# Mutating a minibinder against an HTH LytTR-type domain-containing protein

The target is an HTH LytTR-type domain-containing protein from Eubacteriales.

Target sequence: MYIMSEDYLWMKVSLKDIYYFETIKSSHYCKVVHKEGTGKIHADVKPLYEKVAPYFFQTKSSTLANLDLVRKVDTRNRILYFEENIFCTYAQRLGRELKEKLELYNYRSYRKKANE

Starting minibinder: MEEITEEEVQAMIEEMEENPEEMERELEGMSDERLDGILYKMSSYANFIDVSSLGMDPELAEELIFRLMQAIGRVYKRRKEERN

The two are predicted to dock like this:
């Protein structure tokens, strides 16, 4: 996907390198948090979700998360951790579905990498 | 926000191929509002719209759209630096 960095550089970022998208209030931009930093994409969340499914899941109304990159889940506080300092939250109503998807697609893959 | 016609999009993409330096000079003369409108349209083609509707090779169209977005980014960066 094509993303503008905070330095006004447009770059092509692979979906596999994106942790999550989050709406920027009262705008037609979404924040994009990825492996190289943070940027934004000129898009509304609904068309964005339709483009990036099934790899990204809407964890709440404002957020699309790449479940393949989740390393840890804090179910008490409803936090998805991608890295120690990179995380997003999920809505309580989606917790069961997210856990099921994580176990089917990503948890086995994630555990294999984490055993290094 | 000003809407950019498909004819204007095609003309900008063609100029970006033929004379990228002149295209960037033209962009430097545009308002921030005009640039944001162009950028919105280019981002739509880059991420959501099938570029085959532009009547050119899709890989070439994608590359030129990306270069145009990069040129707009350079203009924004220069304007930010001039304010500081």
């Amino acid at each position: 996907m094509y993303i503008m960095s905070e330095d006004y550089l447009w770059m092509k970022v692979s979906l596999k390198d994106i942790y999550y998208f989050e709406t920027i209030k009262s705008s037609h931009y979404c924040k994009v948090v990825h492996k190289e930093g943070t940027g934004k994409i000129h898009a509304d969340v609904k068309p964005l979700y339709e483009k990036v499914a099934p790899y990204f899941f809407q964890t709440k109304s404002s957020t699309l998360a790449n479940l393949d990159l989740v390393r840890k889940v804090d179910t008490r506080n409803r936090i998805l951790y991608f890295e120690e300092n990179i995380f997003c939250t999920y809505a309580q109503r989606l917790g069961r579905e997210l856990k099921e998807k994580l176990e089917l697609y990503n948890y086995r893959s994630y555990r294999k990498k984490a055993n290094e | 926000m000003e809407e950019i016609t498909e004819e204007e999009v095609q003309a900008m993409i063609e100029e970006m191929e033929e004379n990228p330096e002149e295209m960037e000079r033209e962009l430097e003369g545009m308002s921030d509002e005009r640039l944001d409108g162009i950028l919105y349209k280019m981002s739509s083609y880059a991420n959501f719209i099938d570029v085959s509707s532009l009547g050119m090779d899709p890989e070439l169209a994608e590359e030129l759209i990306f270069r145009l977005m990069q040129a707009i980014g350079r203009v924004y960066k220069r304007r930010k630096e001039e304010r500081n």

All structures and binding outcomes here come from prediction, and none has been measured.

## p.Asn47Gln and p.Lys77Ile

With p.Asn47Gln and p.Lys77Ile in the binder, predicted affinity falls. In the starting design, Asn47 on helix 3 lies against target Met1 and Tyr2 and hydrogen-bonds to the Tyr2 backbone, while Lys77 on helix 4 rests on target Tyr8. The mutant cannot be placed reliably on the target. A longer amide might miss that backbone bond, but either mutation could be responsible. The starting design remains the running best.

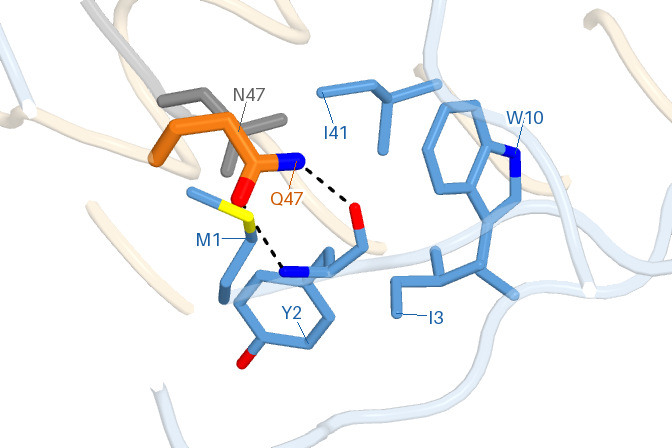
Binder p.Asn47Gln, with the old side chain in gray, the new one in orange, and target residues including Met1 and Tyr2 in blue. Throughout, dashed lines are the polar contacts of just the one model drawn; the text counts only contacts that most of the models share.

## p.Ala46Leu and p.Met69Leu

Predicted affinity rises sharply with p.Ala46Leu and p.Met69Leu, and this mutant becomes the running best. Position 46 on helix 3 still meets target Tyr2, now with more hydrophobic surface. Position 69 on helix 4 stays against target Trp10 and adds a hydrogen bond to it through the binder backbone. Binder Leu39, Ser43 and Asn47 also gain contact with target Met4, Trp10 and Ile41, respectively, suggesting that the leucines together seat the helices more snugly.

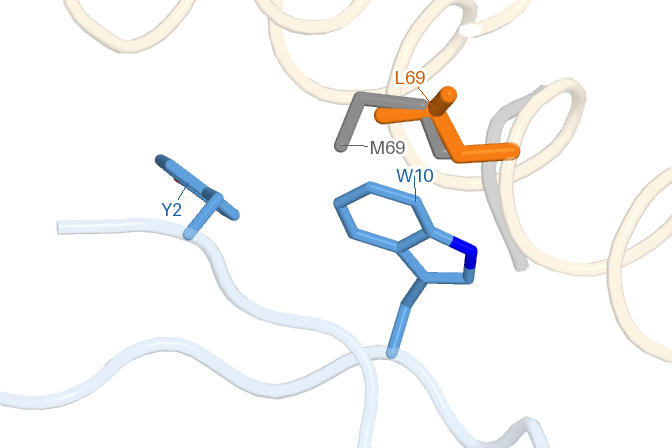
Binder p.Met69Leu beside target Tyr2 and Trp10.

## p.Leu39Asp and p.Tyr76Trp

Combining p.Leu39Asp with p.Tyr76Trp leaves predicted binding essentially unchanged, so neither is kept. On helix 3, Leu39 touches target Met4, Trp10 and His42, whereas aspartate offers a hydrogen bond to His42, which may offset the lost packing. On helix 4, tryptophan covers target Met4 and Tyr8 as tyrosine does. Elsewhere, binder Gln70 gains contact with target Trp10, and binder Asp36 loses its bond to His42.

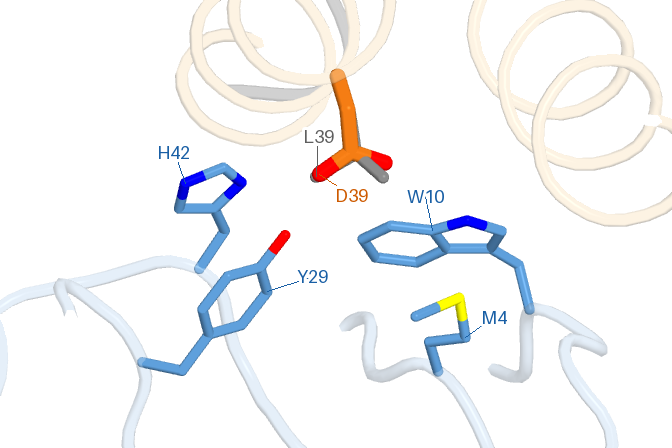
Binder p.Leu39Asp among target Met4, Trp10, Tyr29 and His42.

## p.Tyr76Phe

On its own, p.Tyr76Phe leaves predicted affinity about level. Phenylalanine stays on target Tyr8 but no longer reaches Met4, so both the hydroxyl and that Met4 contact look dispensable. The running best keeps its tyrosine.

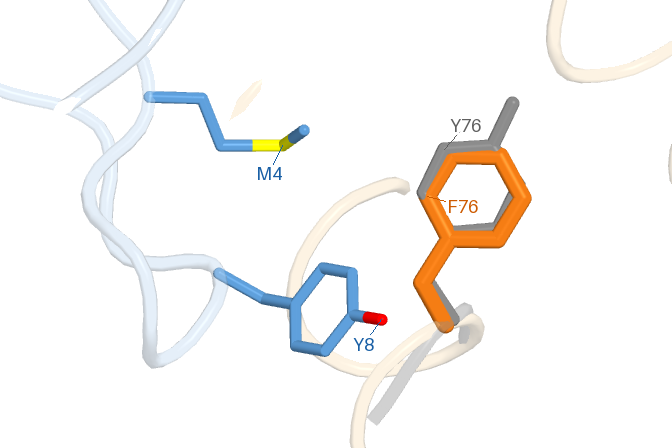
Binder p.Tyr76Phe with target Met4 and Tyr8.

## p.Leu39Tyr and p.Phe48Tyr

Predicted binding is much weaker with p.Leu39Tyr and p.Phe48Tyr, and both are dropped. In the running best, Phe48 on helix 3 nestles among target Ile41, Ala43, Leu48 and Lys51. No dependable complex emerges for the mutant. Burying a hydroxyl in that largely nonpolar patch could be costly, as could forcing a ring into the space Leu39 occupies beside target Trp10.

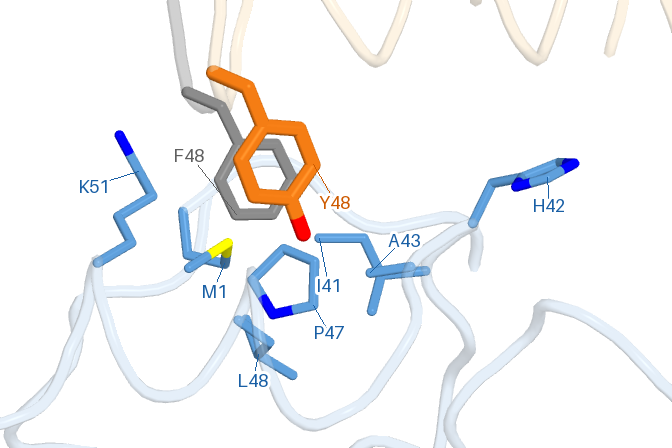
Binder p.Phe48Tyr with target residues including Ile41, Ala43, Leu48 and Lys51.

## p.Leu39Thr and p.Tyr76Phe

The pair p.Leu39Thr and p.Tyr76Phe makes little difference to predicted affinity and is not carried forward. Threonine retains target Trp10, perhaps through its methyl group, but gives up Met4 and His42. Phe76 again holds only target Tyr8. Binder Gln70 picks up target Trp10 while binder Phe66 loses target Met11, so gains and losses may balance.

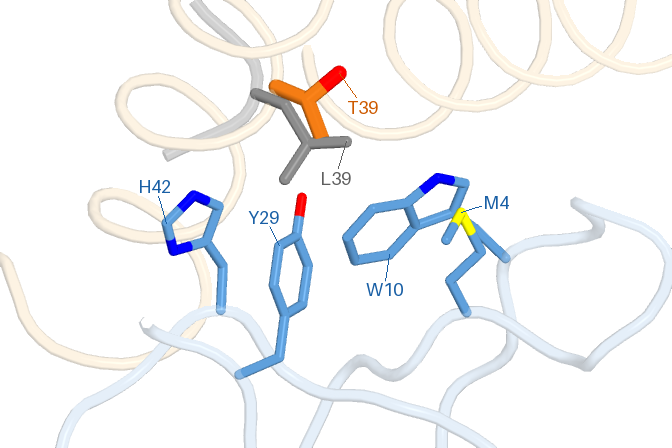
Binder p.Leu39Thr near target Met4, Trp10, Tyr29 and His42.

## p.Tyr76Met and p.Lys80Ala

Predicted affinity increases with p.Tyr76Met and p.Lys80Ala, and both enter the running best. These helix 4 positions keep their partners: target Met4 and Tyr8 for 76, and Tyr8 for 80. A flexible methionine and a small, uncharged alanine may fit around the Tyr8 ring more easily, though their contributions cannot be separated.

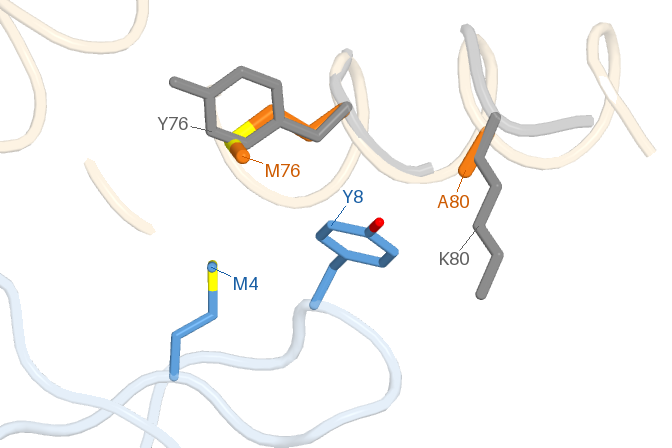
Binder p.Tyr76Met and p.Lys80Ala beside target Met4 and Tyr8.

## p.Glu15Leu and p.Ile65Leu

When p.Glu15Leu and p.Ile65Leu are introduced, predicted binding is reduced, and the running best stands. Neither position 15 on helix 1 nor position 65 on helix 4 consistently touches the target, before or after. Binder Glu62 even gains a salt bridge to target Lys12, so the contacts do not explain the decline.

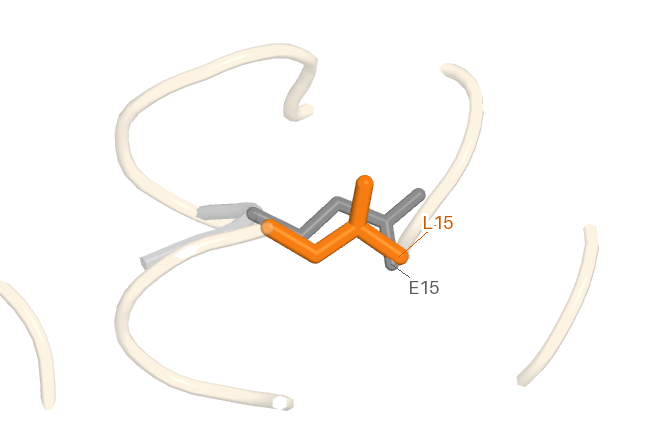
Binder p.Glu15Leu, with no target residue near enough to draw.

## p.Gly73Gln and p.Lys77Arg

Predicted affinity falls steeply with p.Gly73Gln and p.Lys77Arg, which are discarded. On helix 4, Gly73 only grazes target Tyr8 and Trp10, and Lys77 leans on Tyr8. The mutant's placement is too uncertain to read contacts from. Glycine may leave room for the target's rings that glutamine would fill, although the bulkier tip of arginine could also interfere.

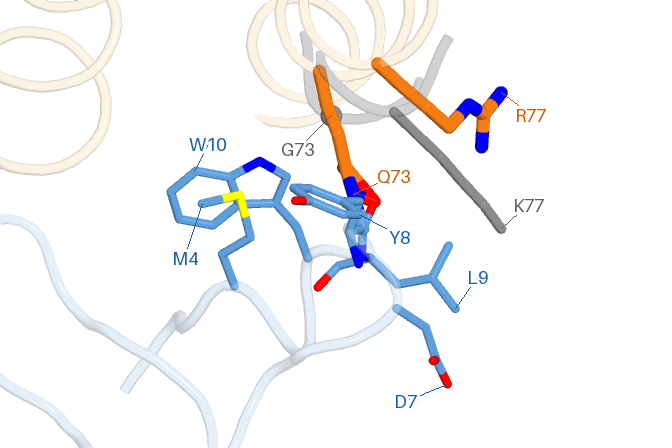
Binder p.Gly73Gln and p.Lys77Arg with target residues including Tyr8 and Trp10.

## p.Phe66Trp and p.Ala80Phe

The mutant carrying p.Phe66Trp and p.Ala80Phe has weaker predicted binding and is set aside. Position 66 on helix 4 still meets target Tyr2, Trp10 and Met11, and position 80 still meets Tyr8. Binder Asn47 and Phe48 gain target Met1, but binder Glu62 stops packing against Tyr2. The larger rings find no new partners and may nudge the binder out of position.

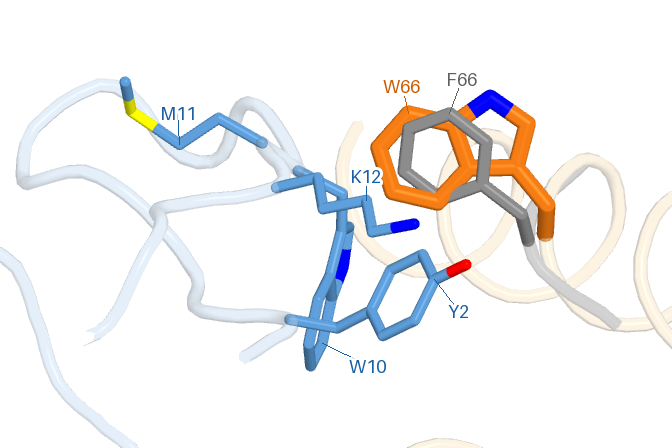
Binder p.Phe66Trp beside target Tyr2, Trp10, Met11 and Lys12.

## p.Leu46Ile

With p.Leu46Ile alone, predicted affinity decreases, so leucine stays. Both isomers touch target Tyr2, but the mutant loses the contact between binder Met76 and target Met4. Shape seems to matter beyond hydrophobicity: isoleucine branches closer to the backbone, which restricts its fit and suits a helix less well.

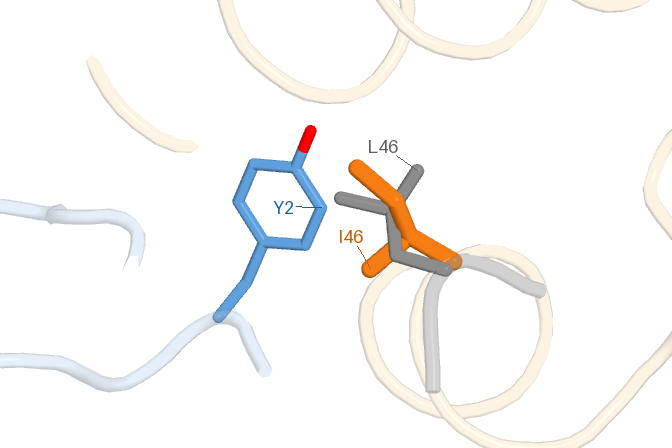
Binder p.Leu46Ile next to target Tyr2.

## p.Tyr40Trp and p.Glu62Asp

Together, p.Tyr40Trp and p.Glu62Asp greatly reduce predicted binding, and neither is retained. On helix 3, Trp40 keeps the tyrosine's contact with target His42 and adds Ala43. On helix 4, Glu62 lies against target Tyr2 and hydrogen-bonds to it, whereas Asp62 makes no lasting contact. Binder Met76 also loses target Met4. Aspartate's shorter reach is a plausible cause, but the tryptophan may share the blame.

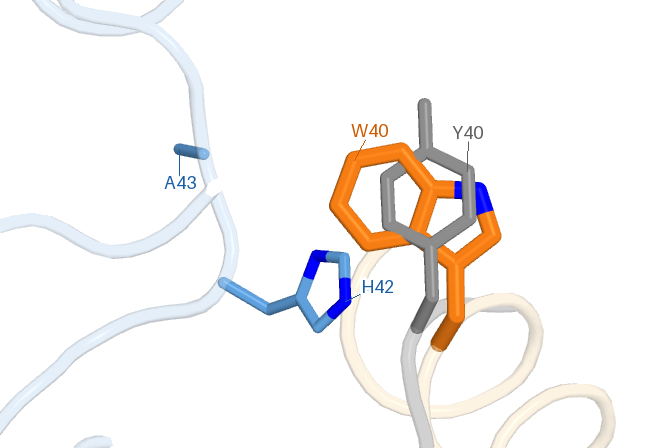
Binder p.Tyr40Trp with target His42 and Ala43.

## p.Met76Ile

Predicted binding is about unchanged by p.Met76Ile, and the running best keeps methionine. Isoleucine holds target Tyr8 and lets go of Met4, as phenylalanine does. Binder Gln70 gains target Trp10, and binder Phe66 loses target Met11. Position 76 appears to accept varied hydrophobic shapes that reach Tyr8.

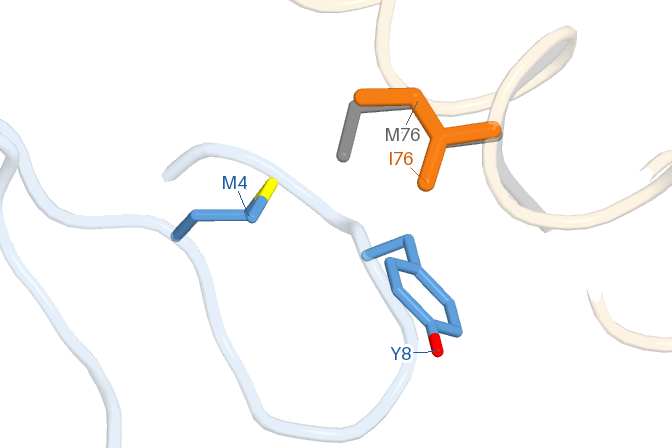
Binder p.Met76Ile near target Met4 and Tyr8.

## p.Leu69Met

The reversion p.Leu69Met makes predicted affinity fall sharply, so Leu69 is retained. Methionine still touches target Trp10, but the hydrogen bond from its backbone disappears. Binder Leu39, Phe66 and Met76 lose target His42, Met11 and Met4, respectively, although binder Gln70 gains Trp10. This isolates leucine's value at 69, which probably lies in letting the surrounding interface settle around Trp10.

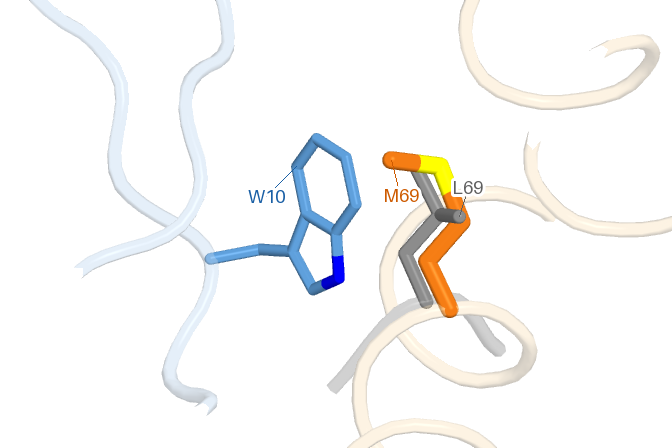
Binder p.Leu69Met against target Trp10.

## p.Ala71Val

Predicted binding is improved by p.Ala71Val, which joins the running best. Neither alanine nor valine at this helix 4 site makes a persistent target contact, so the effect is presumably indirect. Neighbouring Gln70 now lies against target Trp10 and hydrogen-bonds to its backbone. That may help, but it also occurs in mutants with level or much lower predicted affinity, so it is an incomplete explanation.

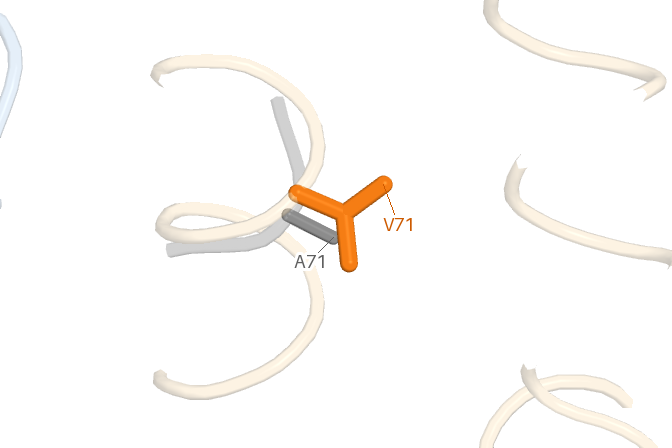
Binder p.Ala71Val, with no target residue within drawing range.

## p.Leu39Ser

With p.Leu39Ser, predicted affinity decreases greatly, and the mutation is rejected. Leucine rests on target Trp10 and His42, while serine hardly reaches Trp10. Binder Asp36 loses its bond to His42 and binder Gln70 leaves Trp10, though binder Asn47 and Phe48 gain target Met1. Serine seems to supply neither threonine's packing nor aspartate's hydrogen bond, with the caveat that those come from double mutants of an earlier design.

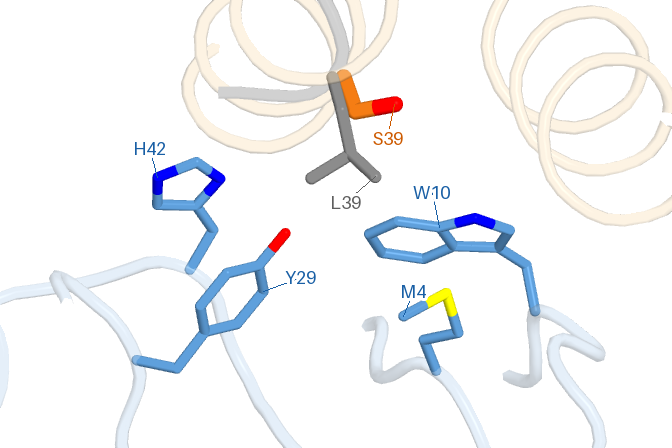
Binder p.Leu39Ser among target Met4, Trp10, Tyr29 and His42.

## p.Ser43Tyr and p.Lys77Leu

Introducing p.Ser43Tyr and p.Lys77Leu gives far weaker predicted binding, leaving the running best in place. Beforehand, Ser43 on helix 3 sits against target Trp10 and Lys77 against target Tyr8; afterwards, there is no trustworthy binding geometry. Tyrosine may be too large for the serine's space. However, every mutant that replaces Lys77 also loses predicted affinity, always alongside another mutation.

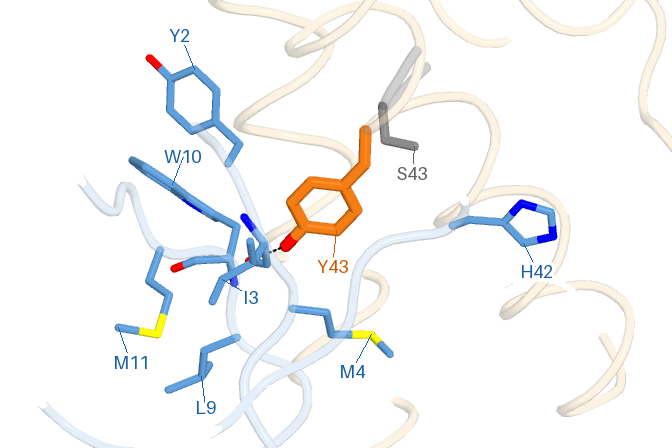
Binder p.Ser43Tyr with target residues including Tyr2, Met4, Trp10 and His42.

## p.Tyr40Met and p.Arg74Phe

Predicted affinity falls with p.Tyr40Met and p.Arg74Phe, so both are left behind. Position 40 still contacts target His42, and position 74 on helix 4 still only brushes target Tyr8. The contacts give no clear reason, though losing an aromatic partner for histidine or a charge on the binder could matter.

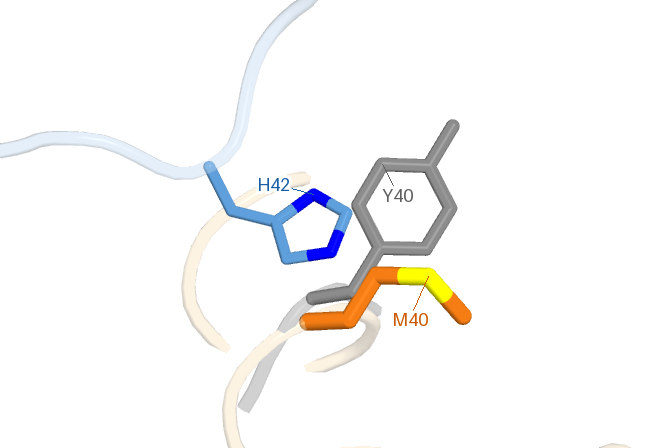
Binder p.Tyr40Met beside target His42.

## p.Leu69Tyr

For p.Leu69Tyr, predicted binding is greatly reduced, and leucine stays. Leu69 provides packing and a backbone hydrogen bond to target Trp10, whereas the tyrosine mutant yields no reliable complex. Since methionine also fares poorly, this site probably needs leucine's compact, branched shape.

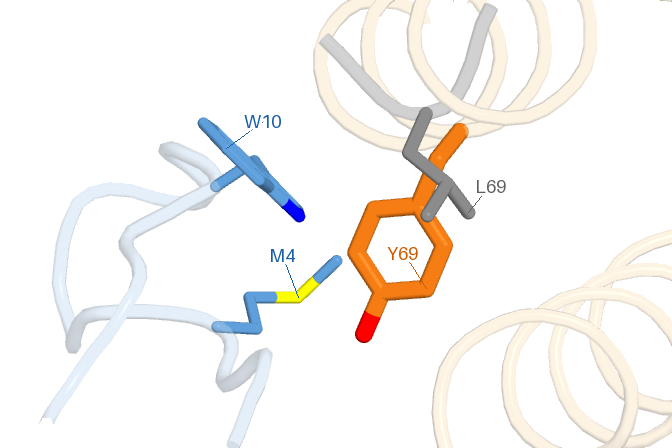
Binder p.Leu69Tyr near target Met4 and Trp10.

## The resulting design and the target's preferences

The best design overall carries p.Ala46Leu, p.Met69Leu, p.Ala71Val, p.Tyr76Met and p.Lys80Ala. Its predicted binding is much stronger than the starting design's, and its interface is modelled with confidence.

Final sequence: MEEITEEEVQAMIEEMEENPEEMERELEGMSDERLDGILYKMSSYLNFIDVSSLGMDPELAEELIFRLLQVIGRVMKRRAEERN

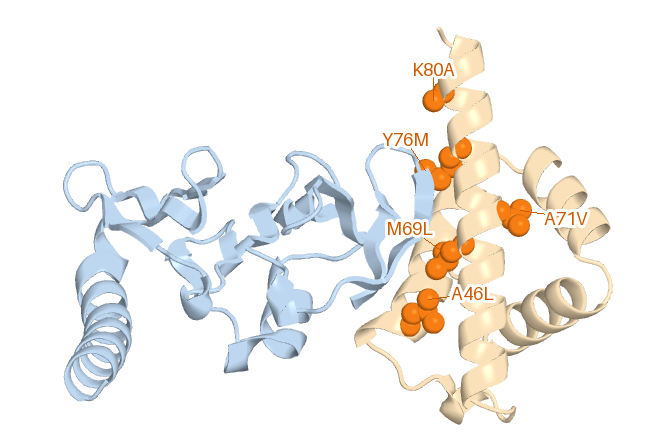
The final complex, with the target in pale blue, the binder in pale orange, and side chains that differ from the start as orange spheres.

The predictions favor a binder whose helices 3 and 4 fit closely around target Tyr2, Tyr8 and Trp10. At Trp10, the clearest preference is for binder Leu69, supported by Leu39, a small Ser43, Phe66 and Gln70. At Tyr2, they favor leucine over isoleucine at binder position 46, with hydrogen bonds from Asn47 and Glu62. At Tyr8, binder position 76 tolerates several hydrophobic side chains, and the favored combination is Met76, Lys77 and a small Ala80. Binder Phe48 fills the patch around target Ile41 and Leu48, binder Tyr40 meets target His42, and binder Asp36 bonds to target Tyr29 and His42. Binder Val71 helps without steady contact.

In the binder, the predictions argue most directly against methionine or tyrosine at 69, serine at 39 and isoleucine at 46. Less certainly, because the evidence comes from paired mutations, they disfavor added bulk at 43, 66, 73 and 80, a hydroxyl on Phe48, altered side-chain length at 47 and 62, and replacement of Tyr40 or Lys77.